Engineer: The target is the putative Se/S carrier protein-like domain-containing protein from Clostridium, possibly just one domain of it: MEVCDDKYIMVIASNSQATYLYNELMKKGINVEFISTPAKISSGCSKSIIFNSKDTKEIVLEVKNIKIKIDGIYNMVKNDKDYNYIKI

The starting design is a 92-residue minibinder: HNPNKLEKYEFFANEGGVDVKVIAEKKGKRVRLKVEPLNADVSDLLKELKKDKMIVLNILHKGRKPLWIVDIKKIKQKGKEIEIEGIFVPFN

The predicted pose of the binder on its target:
């Protein structure tokens, strides 16, 4: 059975740690989107990365190795023109 | 919701590109897993999991929380299965 190509969003507590993580992932050829955390998740000024489910393990291992603080991981669910976020 | 309640699960998942059948017993943040790879050698999966000290299960399920992330505390091969004792990774 083929695994769905789901997308997730990881909310990172520190903006500097988020930038560092993004750069490290790009160095490893792991293509992620670097965005401001959606307002539906948090009204703060935090940063998030959007990634494909296939990259989850490598991203989580990197977060653990660098000891980056994560505020949460959410599954992105598309509705017509918008996204809803379901916390994992 | 009772964190002292033993919860039992059986599901199919994908772990790092390997399709697996999982039987799980969960109590709060603690979990015991029996993992049977369906399209890879058990010894190869075991080596990968020992290196990573973490198992990430993309669960083939229609419901919420399709992702389990578990820090491995104990791991051993038993026949065609890998037995794991671990703790769910707290991301908040």
């Amino acid at each position: 059975m083929e695994v769905c190509d789901d997308k997730y969003i990881m909310v990172i507590a520190s903006n500097s740690q988020a930038t560092y993580l993004y750069n490290e992932l790009m160095k490893k050829g792991i293509n992620v989107e670097f965005i401001s955390t959606p307002a539906k998740i948090s009204s703060g000024c935090s940063k998030s990365i959007i990634f494909n489910s296939k990259d989850t393990k490598e991203i989580v291992l990197e977060v653990k190795n660098i000891k980056i603080k994560i505020d949460g991981i959410y599954n992105m669910v598309k509705n017509d023109k918008d996204y809803n976020y379901i916390k994992i | 919701h009772n964190p002292n309640k033993l919860e039992k699960y059986e599901f199919f998942a994908n772990e790092g590109g390997v399709d697996v059948k999982v039987i799980a017993e969960k109590k709060g943040k603690r979990v015991r897993l029996k993992v049977e790879p369906l399209n890879a050698d058990v010894s190869d999966l075991l080596k990968e999991l020992k290196k990573d000290k973490m198992i990430v299960l993309n669960i083939l399920h229609k419901g919420r929380k399709p992702l389990w992330i578990v820090d491995i505390k104990k791991i051993k091969q038993k026949g065609k299965e890998i037995e794991i004792e671990g703790i769910f990774v707290p991301f908040n």

Where do they meet?

Analyst: The site spans a target helix bearing T56, K57, V60, L61 and K64, along with nearby strand and loop residues, including Y8, I70, I73 and I88. All structures and binding effects here are computed, not measured.

Engineer: What does D52->G, in the binder's first helix, do?

Analyst: It is predicted to diminish binding sharply. D52 forms a salt bridge with target K57 and rests against L61, whereas the mutant has no reliable docked position. Glycine removes the charge and can loosen a helix, and either may matter.

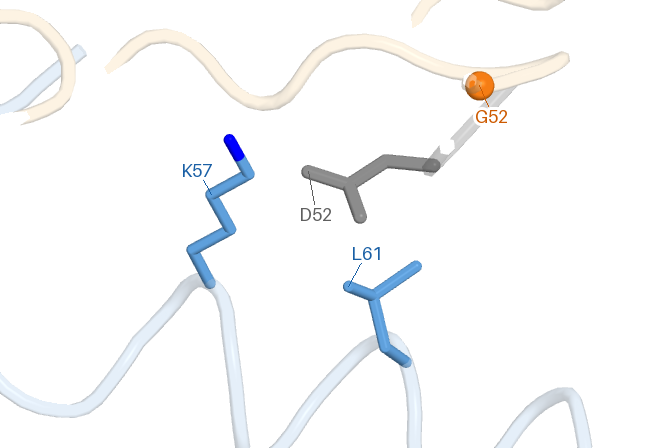
D52->G beside target K57 and L61, with the old side chain in gray, the new in orange and target residues in blue. These views use one predicted model apiece and draw its polar contacts as dashes; a bond that most other predictions lack is treated as absent in the text.

Engineer: What about I69->W with D71->Y, both in binder strand 5?

Analyst: That mutant is a much poorer predicted binder. I69 normally touches target V60, and binder D71 pairs with target K64. With two bulky aromatics, the complex cannot be modelled confidently. Crowding or the lost charge could be responsible.

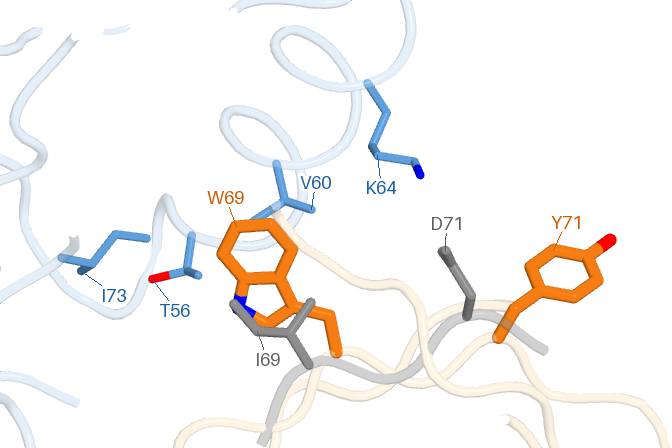
I69->W and D71->Y with target T56, V60, K64 and I73.

Engineer: And D52->A together with I69->L?

Analyst: Predicted affinity is far lower, again with no dependable pose. Alanine suits a helix but cannot pair with target K57, while leucine changes the shape presented to V60. Both substitutions at 52 remove the acid, which suggests its charge matters, though leucine may contribute here.

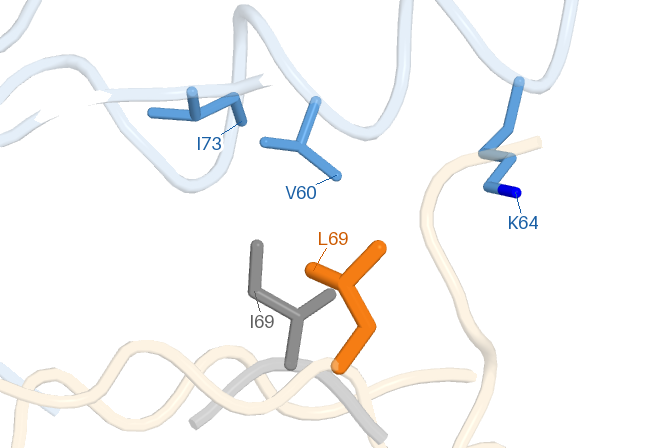
I69->L near target V60, K64 and I73.

Engineer: How does P66->R, in strand 5, fare?

Analyst: It is predicted to boost binding, and becomes the baseline. Proline lies against target Y8, while arginine only grazes I88. Its neighbors change too: binder K65 gains a salt bridge to target D6, and binder L67 trades target Y8 for I73. Removing proline may let the strand settle differently.

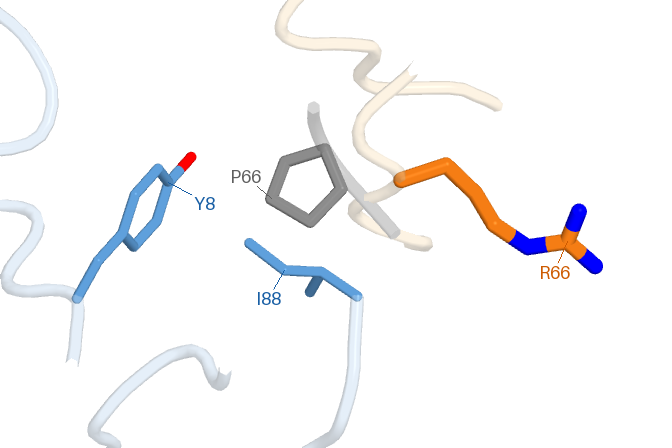
P66->R with target Y8 and I88.

Engineer: Next door, what happens with L67->G?

Analyst: Predicted affinity is much lower. Leucine nestles against target T56, I73 and I88, and with glycine no convincing complex emerges. That largely nonpolar patch probably needs a side chain to cover it.

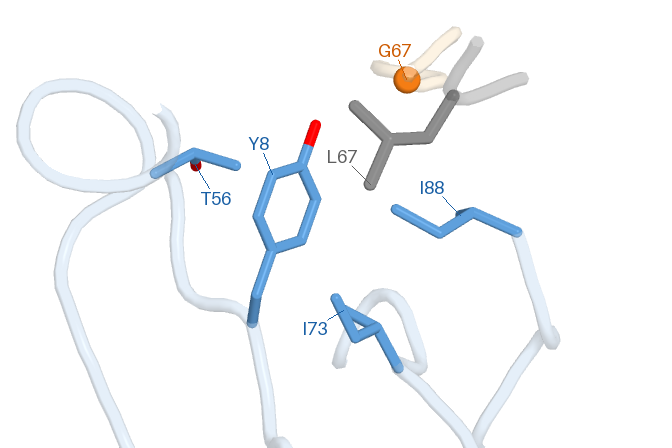
L67->G with target Y8, T56, I73 and I88.

Engineer: What about E15->D in strand 1 with F88->L in strand 6?

Analyst: Predicted binding is essentially unchanged, so neither is kept. The shorter acid still bridges to target K57, and binder position 88 has no lasting target contact with either side chain. Binder V56 gains contact with target V60, without evident benefit.

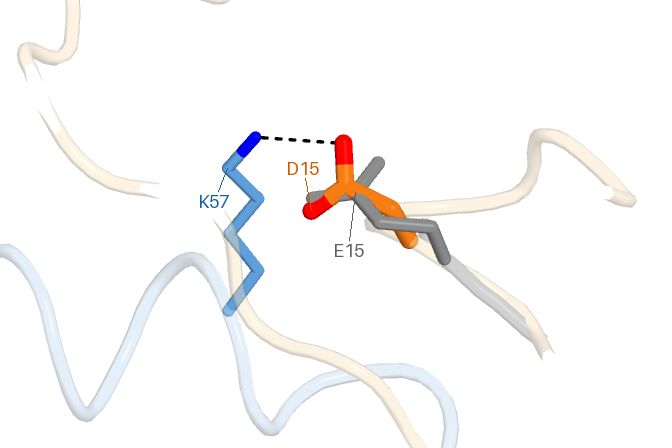
E15->D beside target K57.

Engineer: And N58->S, in strand 4?

Analyst: The mutant is a poorer predicted binder, so asparagine stays. N58 hydrogen-bonds to target Y8, while serine makes no persistent contact, probably because it is too short to reach.

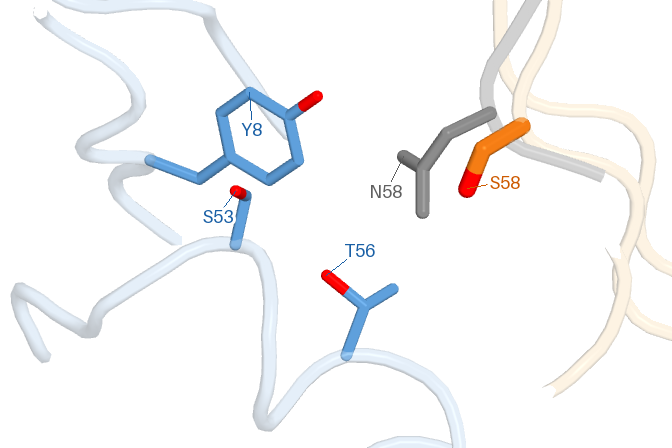
N58->S near target Y8, S53 and T56.

Engineer: What does F91->H do in the binder's terminal loop?

Analyst: Predicted affinity is higher, and histidine joins the baseline. Phenylalanine touches target V60, I70 and I73. Histidine retains only I73, while binder V56 picks up V60. A smaller, more polar ring may suit this spot, although the contacts alone do not explain the gain.

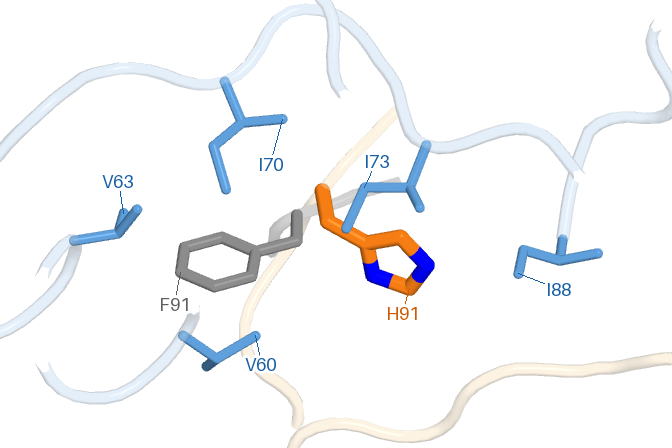
F91->H among target V60, V63, I70, I73 and I88.

Engineer: Back in helix 1, what about L45->F?

Analyst: Predicted affinity stays about level, and the baseline stands. Neither leucine nor phenylalanine engages the target consistently, so the extra bulk adds nothing to the interface.

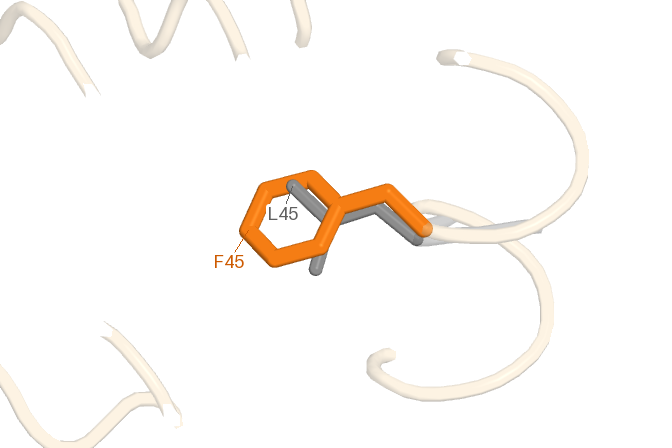
L45->F, with no target residue close enough to draw.

Engineer: And its neighbor, L46->A?

Analyst: Predicted binding hardly moves, so this is not adopted. The position lacks stable target contacts before and after, and the model tolerates the smaller side chain.

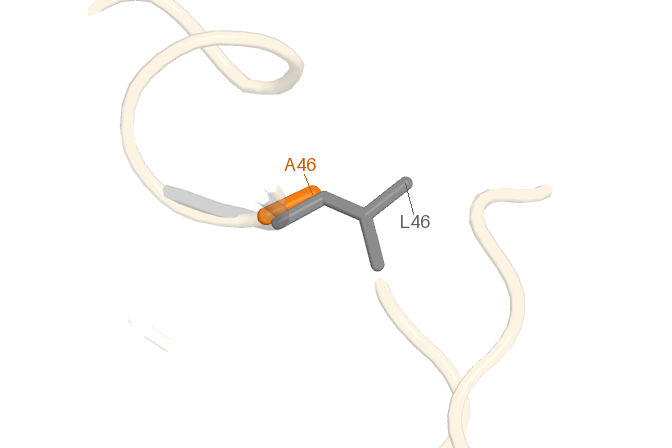
L46->A, with no target residue within drawing range.

Engineer: How does D71->E combine with H91->Y?

Analyst: Together they are predicted to diminish binding, and are dropped. Binder D71's salt bridge to target K64 gives way to a glancing contact, despite the conserved charge. Tyrosine lies against target I70 instead of I73. Either a misplaced acid or the larger ring could account for the loss.

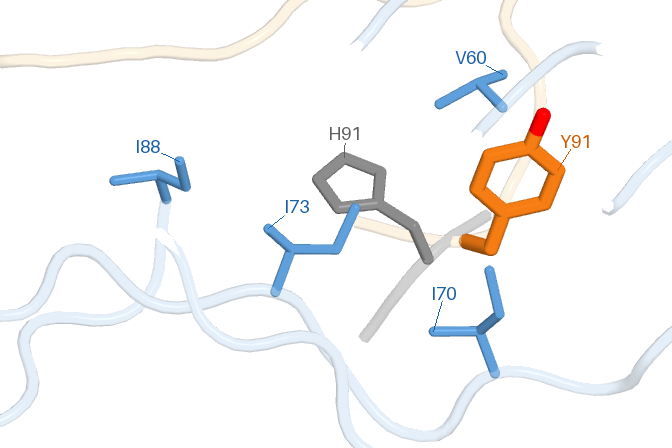
H91->Y with target V60, I70, I73 and I88.

Engineer: What happens with E15->R?

Analyst: It gives a far poorer predicted binder. The salt bridge to target K57 is replaced by two positive charges close together, which presumably repel. Binder D52 and V56 also lose target L61 and V60, respectively. New contacts from binder K65 and H91 do not compensate.

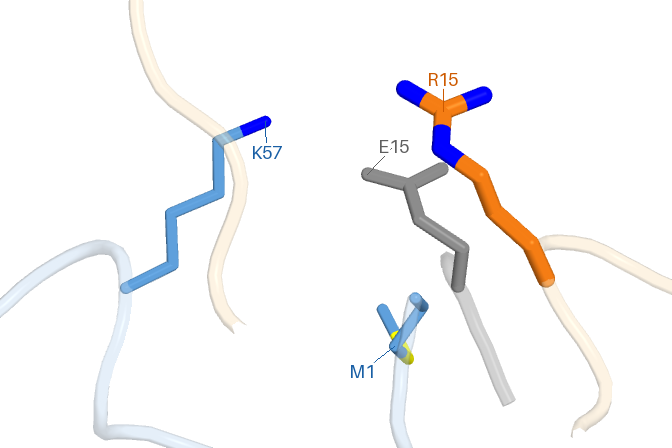
E15->R with target M1 and K57, the old binder overlaid on the new pose.

Engineer: And E15->K?

Analyst: This too is predicted to diminish binding greatly, leaving glutamate in place. Lysine finds no regular partner, binder M54 loses target K64, and binder V56 slips from target V60 to T56. Since aspartate is tolerated and both bases fare badly, negative charge appears to be what position 15 needs.

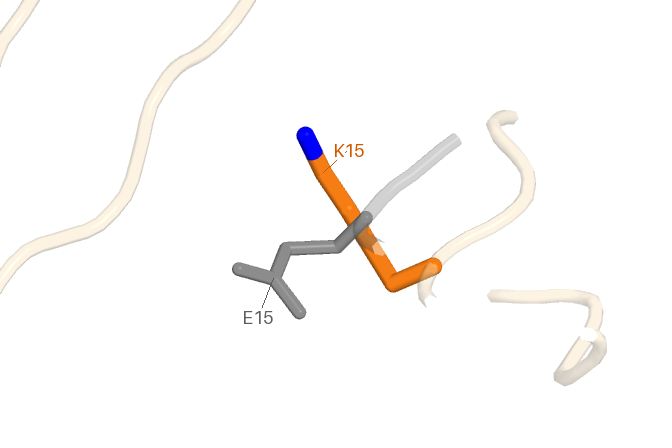
E15->K, with the old binder overlaid on the new pose and no target residue near enough to show.

Engineer: What about K65->Q with R66->E, in strand 5?

Analyst: Predicted affinity is lower, so both are discarded. Glutamine swaps lysine's salt bridge to target D6 for a hydrogen bond and also touches Y8. Position 66 still only brushes target I88, and binder H91 gains a backbone hydrogen bond with target I73. Making this stretch more negative near D6 may be unfavorable, but the two effects cannot be separated.

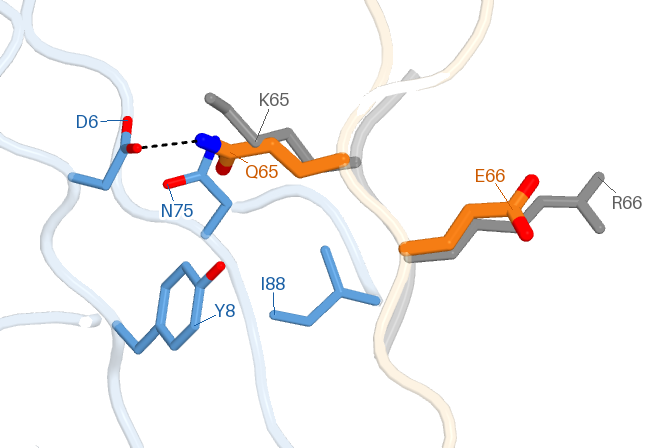
K65->Q and R66->E with target D6, Y8, N75 and I88.

Engineer: How about L49->S, in helix 1?

Analyst: It leaves predicted binding roughly where it is, and is not carried forward. Leucine only skims target K57, so losing that contact with serine apparently costs little.

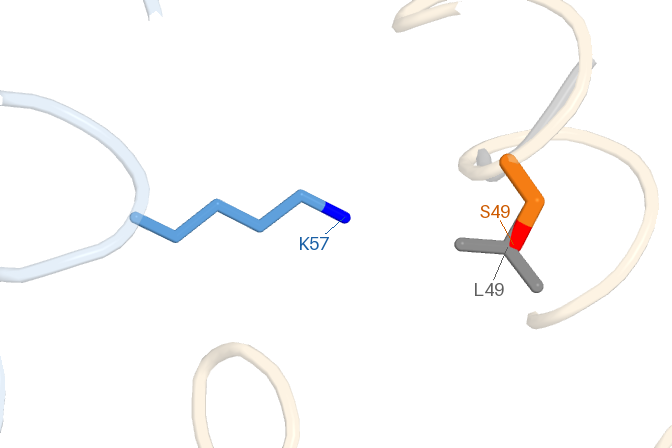
L49->S near target K57.

Engineer: And H61->D in strand 4 with H91->F?

Analyst: The pair makes a poorer predicted binder, and the baseline holds. Binder position 61 has no sustained target contact either way. Phenylalanine adds target I70 to the I73 contact, yet more packing brings no advantage. This agrees with the earlier preference for histidine, though the new aspartate may contribute.

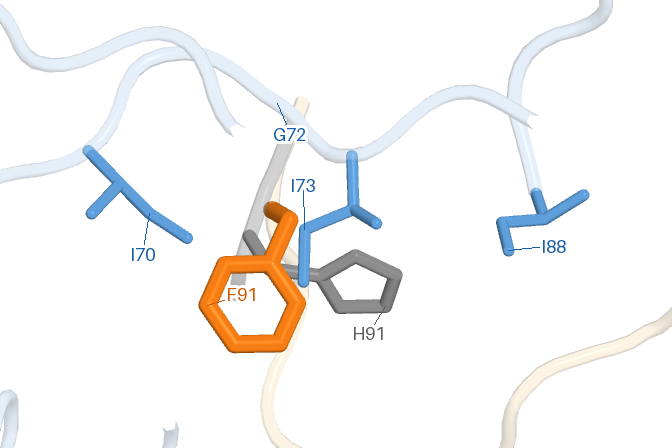
H91->F with target I70, G72, I73 and I88.

Engineer: What does L67->M do?

Analyst: Predicted affinity is much lower, so leucine remains. Methionine keeps target T56 but exchanges I73 and I88 for Y8, and the binder shifts. Binder I69 moves onto target T56 and I88, while binder N58 loses its hydrogen bond to Y8. Being hydrophobic seems insufficient here, and leucine's branched shape probably helps seat the strand.

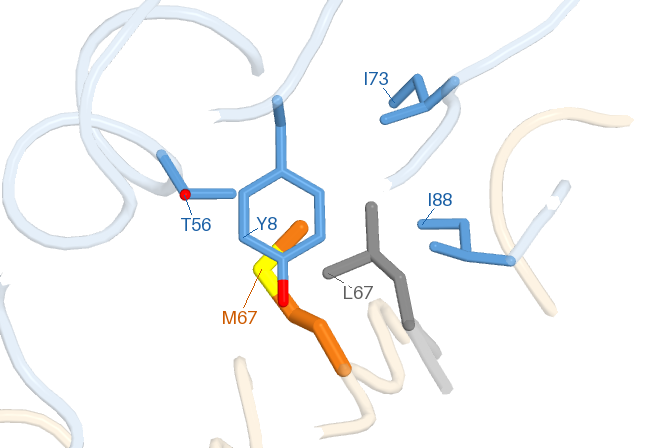
L67->M with target Y8, T56, I73 and I88.

Engineer: What about E15->D with N58->D?

Analyst: This mutant is a better predicted binder and becomes the baseline. D15 preserves the salt bridge to target K57, and D58 preserves the hydrogen bond and packing with target Y8. Binder M54 gains a backbone hydrogen bond to K57, and binder K65 now touches and hydrogen-bonds to Y8. Aspartate may be a stronger acceptor for the tyrosine hydroxyl, but neither mutation appears alone, so the credit belongs to the pair.

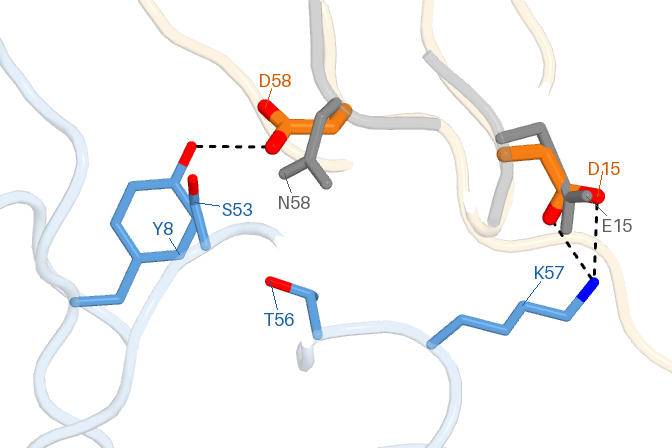
N58->D and E15->D with target Y8, S53, T56 and K57.

Engineer: Which design is best overall?

Analyst: The one carrying E15->D, N58->D, P66->R and F91->H. Its predicted affinity is far higher than the starting design's, and its interface is modelled with confidence: HNPNKLEKYEFFANDGGVDVKVIAEKKGKRVRLKVEPLNADVSDLLKELKKDKMIVLDILHKGRKRLWIVDIKKIKQKGKEIEIEGIFVPHN

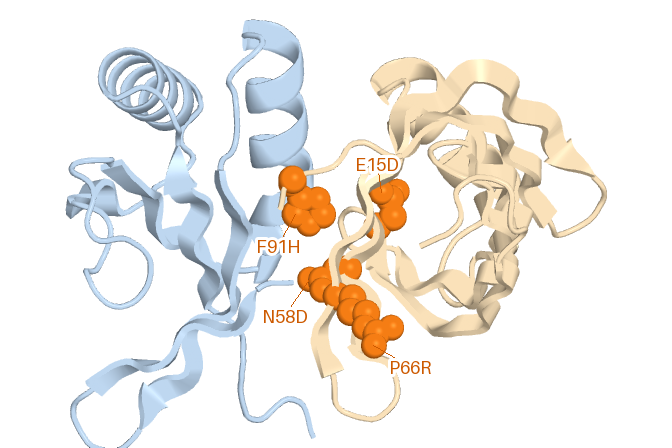
The final complex, with the target in pale blue, the binder in pale orange and side chains that differ from the start as orange spheres.

Engineer: So what does this target want from a binder?

Analyst: The predictions favor acids facing its helical lysines: binder positions 15 and 52 for target K57, and aspartate at 71 for target K64. Between and beside these sits nonpolar packing, with binder M54, V56 and I69 covering target V60 and L61, and binder L67 fitted against target T56, I73 and I88. Target Y8 is best served by hydrogen-bonding partners, here binder D58 and K65. The models also prefer arginine to proline at binder 66, and histidine to larger rings at 91.

They disfavor positive charge at binder 15, removing the acid at 52, serine at 58, and glycine or methionine at 67. Paired aromatics at 69 and 71 also fare badly. The mutations at binder 45, 46 and 49, which have little or no target contact, make little predicted difference.